Nanobody side chains at the surface of shikimate kinase

The target is shikimate kinase from Actinomycetes: MSESTAVLLIGITGSGKTHLAQALSARGVVRLSVDEEVHRLHGRYGVDYPEHEYFEREAPAVETVRAQLTELLRAGRSIVLDHGLWRRSDRDEWKKTVRAVGGRPLLVYLPASKESLLRRLAARNQRRDANALTVTPEALDDFFARFEPPTADEDAVSYNGDVEVIRSMVR

The starting nanobody, numbered sequentially rather than by an antibody scheme: EVQLVESGGGLVQPGGSLTLSCAASGFTISYWDMAWYRQAPGKKRELVAYIDIGGSTDYMKSVKGRFTISRDNAKNSVYLQMNSLRAEDTAVYYCAAFRFKTPLFYWGQGTLVTVSS

Here is the predicted structure of the unmutated complex.
Amino acid sequence: MSESTAVLLIGITGSGKTHLAQALSARGVVRLSVDEEVHRLHGRYGVDYPEHEYFEREAPAVETVRAQLTELLRAGRSIVLDHGLWRRSDRDEWKKTVRAVGGRPLLVYLPASKESLLRRLAARNQRRDANALTVTPEALDDFFARFEPPTADEDAVSYNGDVEVIRSMVR
Amino acid sequence: EVQLVESGGGLVQPGGSLTLSCAASGFTISYWDMAWYRQAPGKKRELVAYIDIGGSTDYMKSVKGRFTISRDNAKNSVYLQMNSLRAEDTAVYYCAAFRFKTPLFYWGQGTLVTVSS
Repeated sequence: MSESTAVLLIGITGSGKTHLAQALSARGVVRLSVDEEVHRLHGRYGVDYPEHEYFEREAPAVETVRAQLTELLRAGRSIVLDHGLWRRSDRDEWKKTVRAVGGRPLLVYLPASKESLLRRLAARNQRRDANALTVTPEALDDFFARFEPPTADEDAVSYNGDVEVIRSMVR
Repeated sequence: EVQLVESGGGLVQPGGSLTLSCAASGFTISYWDMAWYRQAPGKKRELVAYIDIGGSTDYMKSVKGRFTISRDNAKNSVYLQMNSLRAEDTAVYYCAAFRFKTPLFYWGQGTLVTVSS
């Protein structure tokens, strides 16, 4: 007897997590997206609200998605959470949520893309935000080094680009 | 509109202590990684202390055990407690904020710390 699976993604901007989540959705896994819920509630990022307000608007969207996730798992549906869990504390919190409703968490690690982060920051600096000072590569390296990859005790599966491997672990 | 404003710098004798504060406005720090950097004249800006959104911290080797970074999300502020100050700690200290998702980075204006007899 399989219990419902919640696929939880360890990845940051540019890691490919949305592409993986969409590929799983095409294979019968219900995709829940925090960014799409933010868009539904607040409109377009950086157009209908300032970029720096994203997380304030994201916080209630996360709670809405959490409720949807628990409802789907209780109903026997497997899901993929399209929301990057790059911090150990976030991963632990979501695993607790999944287990509380009888679901099985499946942590999937997607490698971080420093080059994508640099590109996004460089593009934003060209828009002349008053507080958008040029990040140095060294400062970005400092913050990137503190990104929390999974440790052995988390039982995370590294994504190698083959969605069928991940799909086979979801019932 | 978005600002990080450091305060608490000044002149202090070797072995002394200072508390630096960084007050954020225009955004809520609870969603951001925060750090203190420093830059002495003619030197590269270097990471001093780091604190993530969950309160996990990291320090450069030369300050570990002497400096403590903390955050108070209710006051939208970050602090650097500096003890056992040395002449080599003389620098302008900058508060920094970084967000990984839809990435953004902000610097403060800096506060001068001078450790001198």

All structures and changes in binding described here are predictions, not measurements.

1. The first swap is P103->L in the binder's CDR3, where proline rests against target residues T13, L117, R120 and L121. It yields a binder predicted to be tighter, which becomes the current lead. Leucine keeps the contacts with R120 and L121, and its backbone forms a hydrogen bond to target R124. Nearby, binder F100 reaches target L117 and binder T102 reaches target F55, although some packing on target A139 and F143 is lost. Removing the proline ring probably lets the loop settle into a better fit.

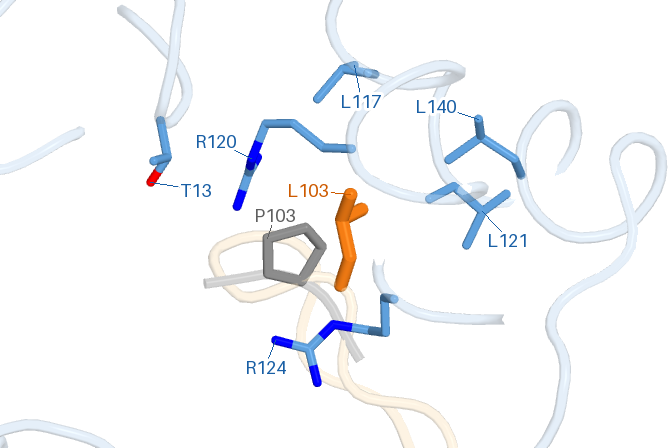
P103->L near target R120, L121 and R124, with the old side chain gray, the new one orange and target residues blue. Dashes in these pictures mark polar contacts in a single prediction; some don't hold up in repeat predictions, and the text doesn't count them.

2. Y31->H replaces a CDR1 tyrosine that lies against F55, E56 and A59 on a target helix. Binding is expected to hold, and the lead keeps tyrosine. Histidine still meets F55 and E56 but misses A59, suggesting that a smaller aromatic ring supplies most of what this patch needs.

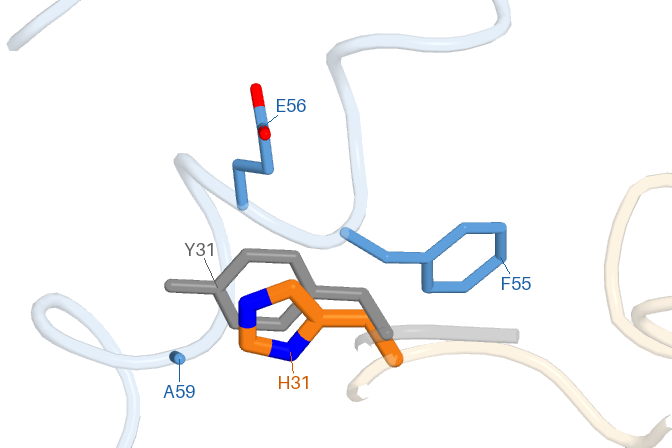
Y31->H beside target F55, E56 and A59.

3. Y50->D puts an acid in CDR2, in place of a ring that leans on target R146. The variant is predicted to bind as before and is not carried forward. Aspartate stays against R146 and forms a salt bridge with it, while two contacts elsewhere disappear, including the backbone hydrogen bond from binder G26 to target H52. The new charge pair may only repay what is given up.

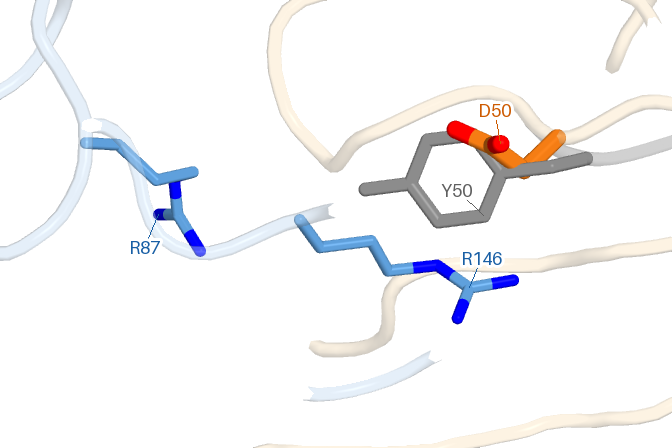
Y50->D with target R87 and R146.

4. L104->I moves the branch point of a CDR3 side chain that touches target E51 and H52. The variant's modelled grip is no tighter or looser than before, so leucine stays. Isoleucine retains only E51, and binder D52 loses its salt bridge to target R87. The exact shape at position 104 appears to matter little between these isomers.

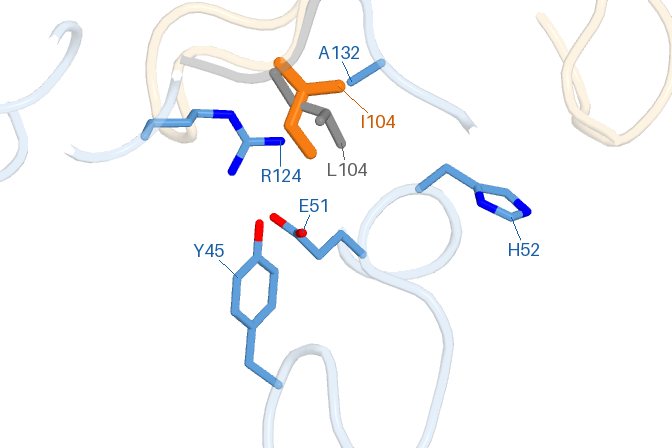
L104->I near target E51, H52 and R124.

5. W32->L shrinks a CDR1 residue that sits against target H52. This is a neutral change for predicted binding, and the lead is unchanged. Leucine makes no lasting contact with the target, so the tryptophan's contact probably contributes little.

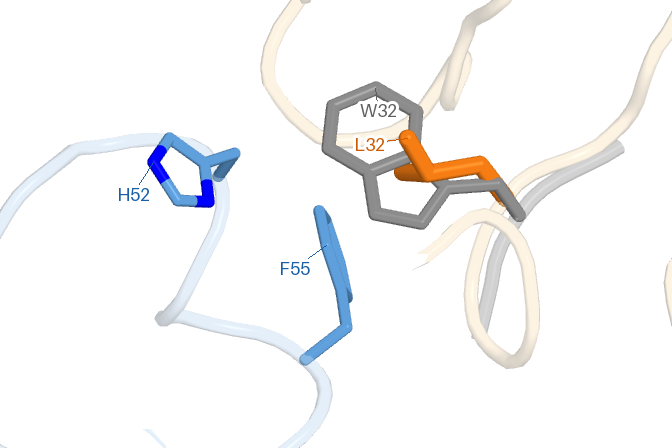
W32->L beside target H52 and F55.

6. K101->M removes a positive charge from CDR3. The lysine forms salt bridges with target D35 and E58, hydrogen bonds to target Y54 and, through its backbone, to T13, and lies along target F55 and W86. The swap yields a far looser binder in the prediction and is dropped. The variant cannot be placed reliably on the target, so its contacts are unknown. Methionine preserves much of lysine's length and flexibility, which points to the charged tip, paired with two acids, as the likely anchor.

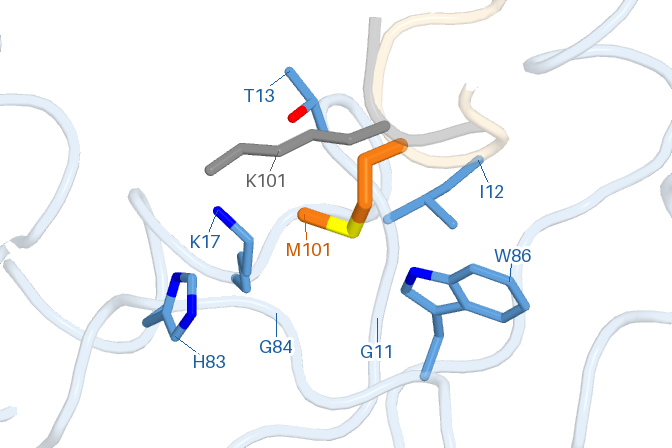
K101->M with target T13, K17, H83 and W86.

7. D52->E lengthens a CDR2 acid that forms a salt bridge with target R87. Binding is expected to rise, and E52 joins L103 in the current lead. Glutamate keeps the bridge but also comes near the like charge of target E148. The contacts alone do not explain the gain, though the extra methylene may allow a better approach to the arginine.

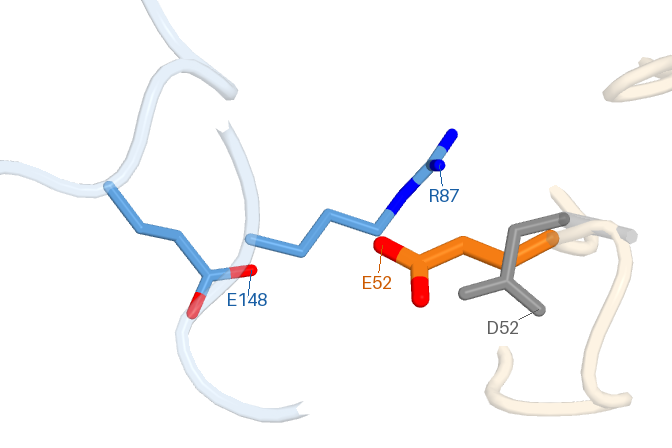
D52->E with target R87 and E148.

8. D33->Q puts a neutral amide in place of a CDR1 acid that also pairs with target R87. The nanobody is now predicted to bind less readily, so aspartate is retained. Glutamine touches target W86, but the salt bridge is gone. New contacts from binder T28 and W32 apparently cannot make up for that charge pair.

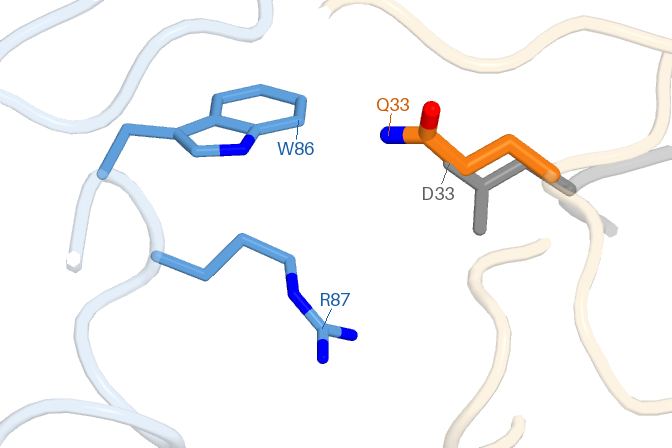
D33->Q beside target W86 and R87.

9. F100->G removes a CDR3 ring nestled among target I12, W86, L117 and F143. The variant's computed grip is looser than the lead's, and it is set aside. Glycine only grazes target T13, W86 and F143, and binder F105 also loses contact with F143. The likely cost is an unfilled hydrophobic pocket, perhaps compounded by a more flexible loop.

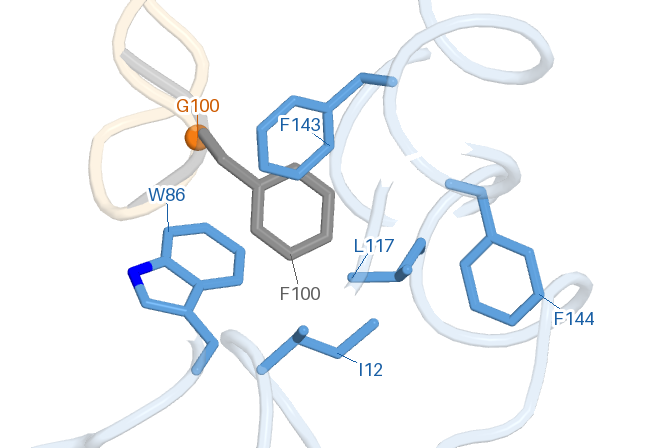
F100->G among target I12, W86, L117 and F143.

10. F98->L exchanges another CDR3 ring, which rests on target F143, for an aliphatic side chain. This is a setback for predicted binding, and phenylalanine stays. Leucine still touches F143, and binder R99 even gains a salt bridge to target E58, so no missing contact accounts for the result. A broad aromatic face may simply fit F143 better than a branched chain does.

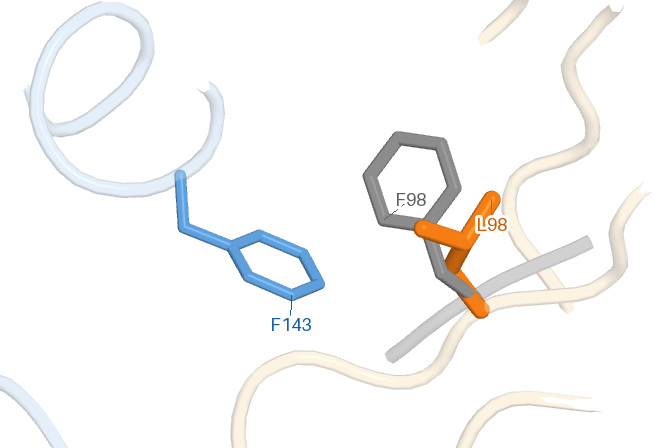
F98->L next to target F143.

11. Y31->R places a positive charge where the binder's tyrosine meets target F55, E56 and A59. It yields a binder predicted to be looser and is not kept. Arginine touches F55 and E56 without forming a salt bridge to the acid. Histidine also gives up A59 at no apparent cost, so the missing aromatic ring or the added charge is the likelier cause.

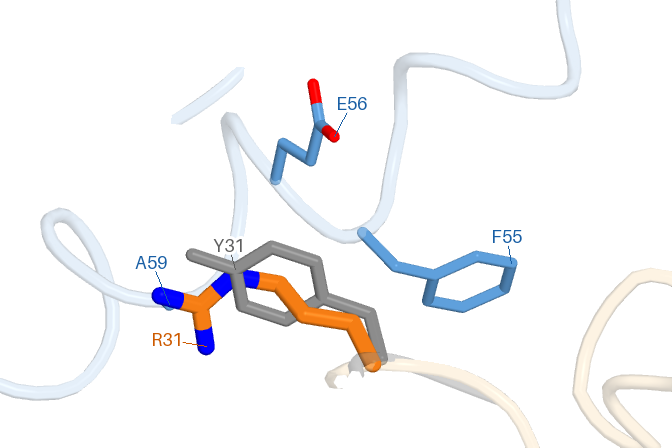
Y31->R beside target F55, E56 and A59.

12. F100->R brings a charge to the binder position surrounded by target I12, W86, L117 and F143. Binding is expected to fall sharply, and the lead stands. No dependable model of the complex emerges. Since arginine fares worse than glycine, burying a charge among these nonpolar residues probably costs more than leaving the space empty.

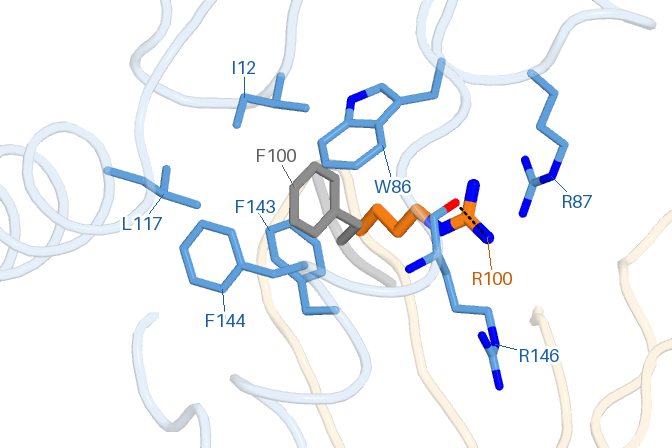
F100->R with target I12, W86, L117 and F143.

13. T102->P replaces a CDR3 threonine that lies against target Y45 and F55. The nanobody is now predicted to bind far less readily, and the swap is discarded. Its placement is too uncertain for contacts to be read. Proline restricts the backbone and removes its amide hydrogen, which may distort the loop that presents binder F100 and K101.

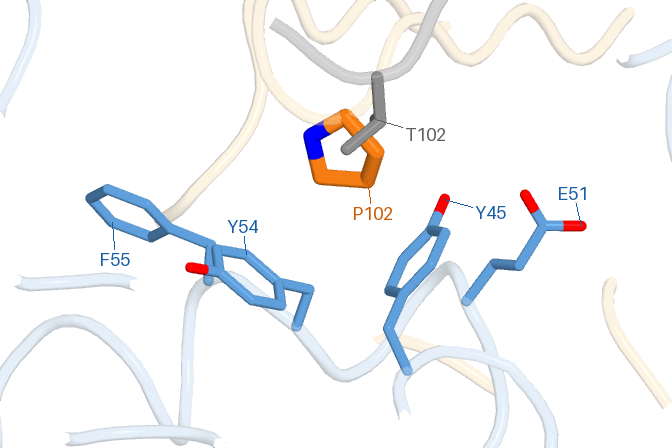
T102->P with target Y45, Y54 and F55.

14. T102->K gives the same binder position, against target Y45 and F55, a long, flexible side chain. The variant's modelled grip is tighter than before, and it becomes the current lead, still carrying E52 and L103. Lysine keeps both contacts and adds target Y54, although binder K101 loses its hydrogen bond to that residue. No new salt bridge appears, so the benefit plausibly comes from laying a longer chain across the aromatic rings.

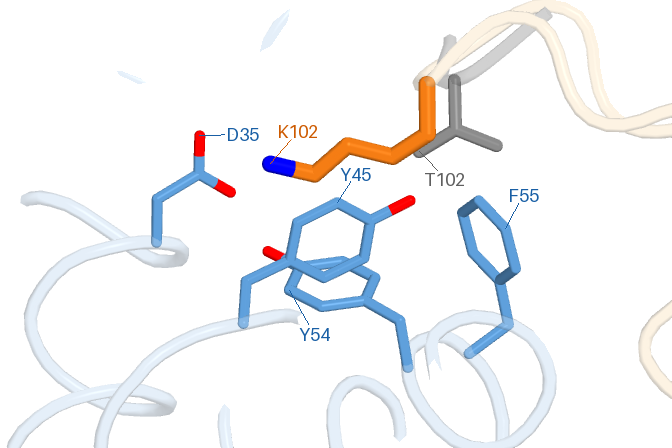
T102->K near target D35, Y45, Y54 and F55.

15. L103->F enlarges the CDR3 leucine, which in the current lead touches target R120 and R124 and forms a backbone hydrogen bond to the latter. The change is neutral for predicted binding, so leucine remains. Phenylalanine preserves these interactions and adds target T13 and L117 without evident benefit. What the two residues share, a backbone free of proline and bonded to R124, seems to count for more than bulk.

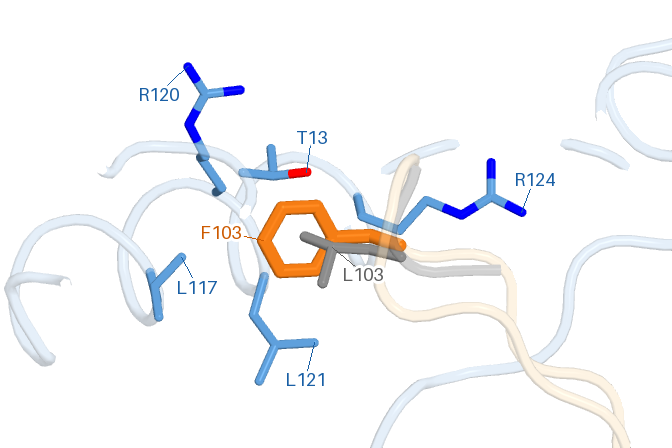
L103->F among target T13, L117, R120 and R124.

16. In this step, Y31->S trades the CDR1 ring lying on target F55, E56 and A59 for a small polar group. It yields a binder computed to be looser, and tyrosine is kept. Serine only brushes F55 and E56. Taken with histidine and arginine, this suggests that the patch favors an aromatic ring and that a hydroxyl alone is no substitute.

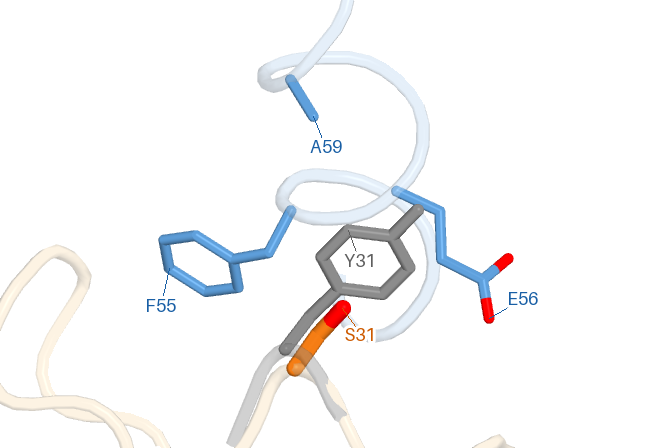
Y31->S beside target F55, E56 and A59.

The best design carries D52->E, T102->K and P103->L. It is predicted to bind far better than the starting nanobody, with moderate confidence in the modelled interface.

Its sequence is: EVQLVESGGGLVQPGGSLTLSCAASGFTISYWDMAWYRQAPGKKRELVAYIEIGGSTDYMKSVKGRFTISRDNAKNSVYLQMNSLRAEDTAVYYCAAFRFKKLLFYWGQGTLVTVSS

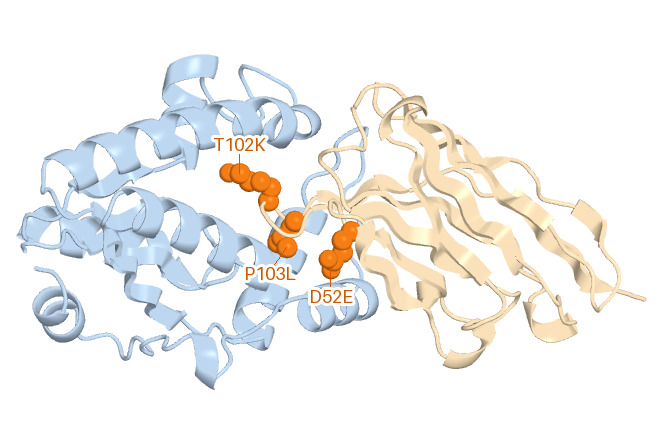
The final complex, with the target pale blue, the binder pale orange and the side chains that differ from the start shown as orange spheres.

The predictions favor a binder anchored through CDR3. They call for phenylalanine at binder position 100 to fill the pocket lined by target I12, W86, L117 and F143, another at 98 against target F143, and lysine at 101 to pair with target D35 and E58. Lysine at binder position 102 suits the rings of target Y45, Y54 and F55, while leucine or phenylalanine serves at 103, beside target R120 and R124. Outside that loop, they favor aspartate at binder position 33 and glutamate at 52, both paired with target R87, and an aromatic ring at 31. Binder positions 32, 50 and 104 each tolerate the one alternative tried.

The predictions weigh against proline at binder position 102 or 103, a cavity or a positive charge at 100, loss of the charge at 33 or 101, and loss of the ring at 31 or 98.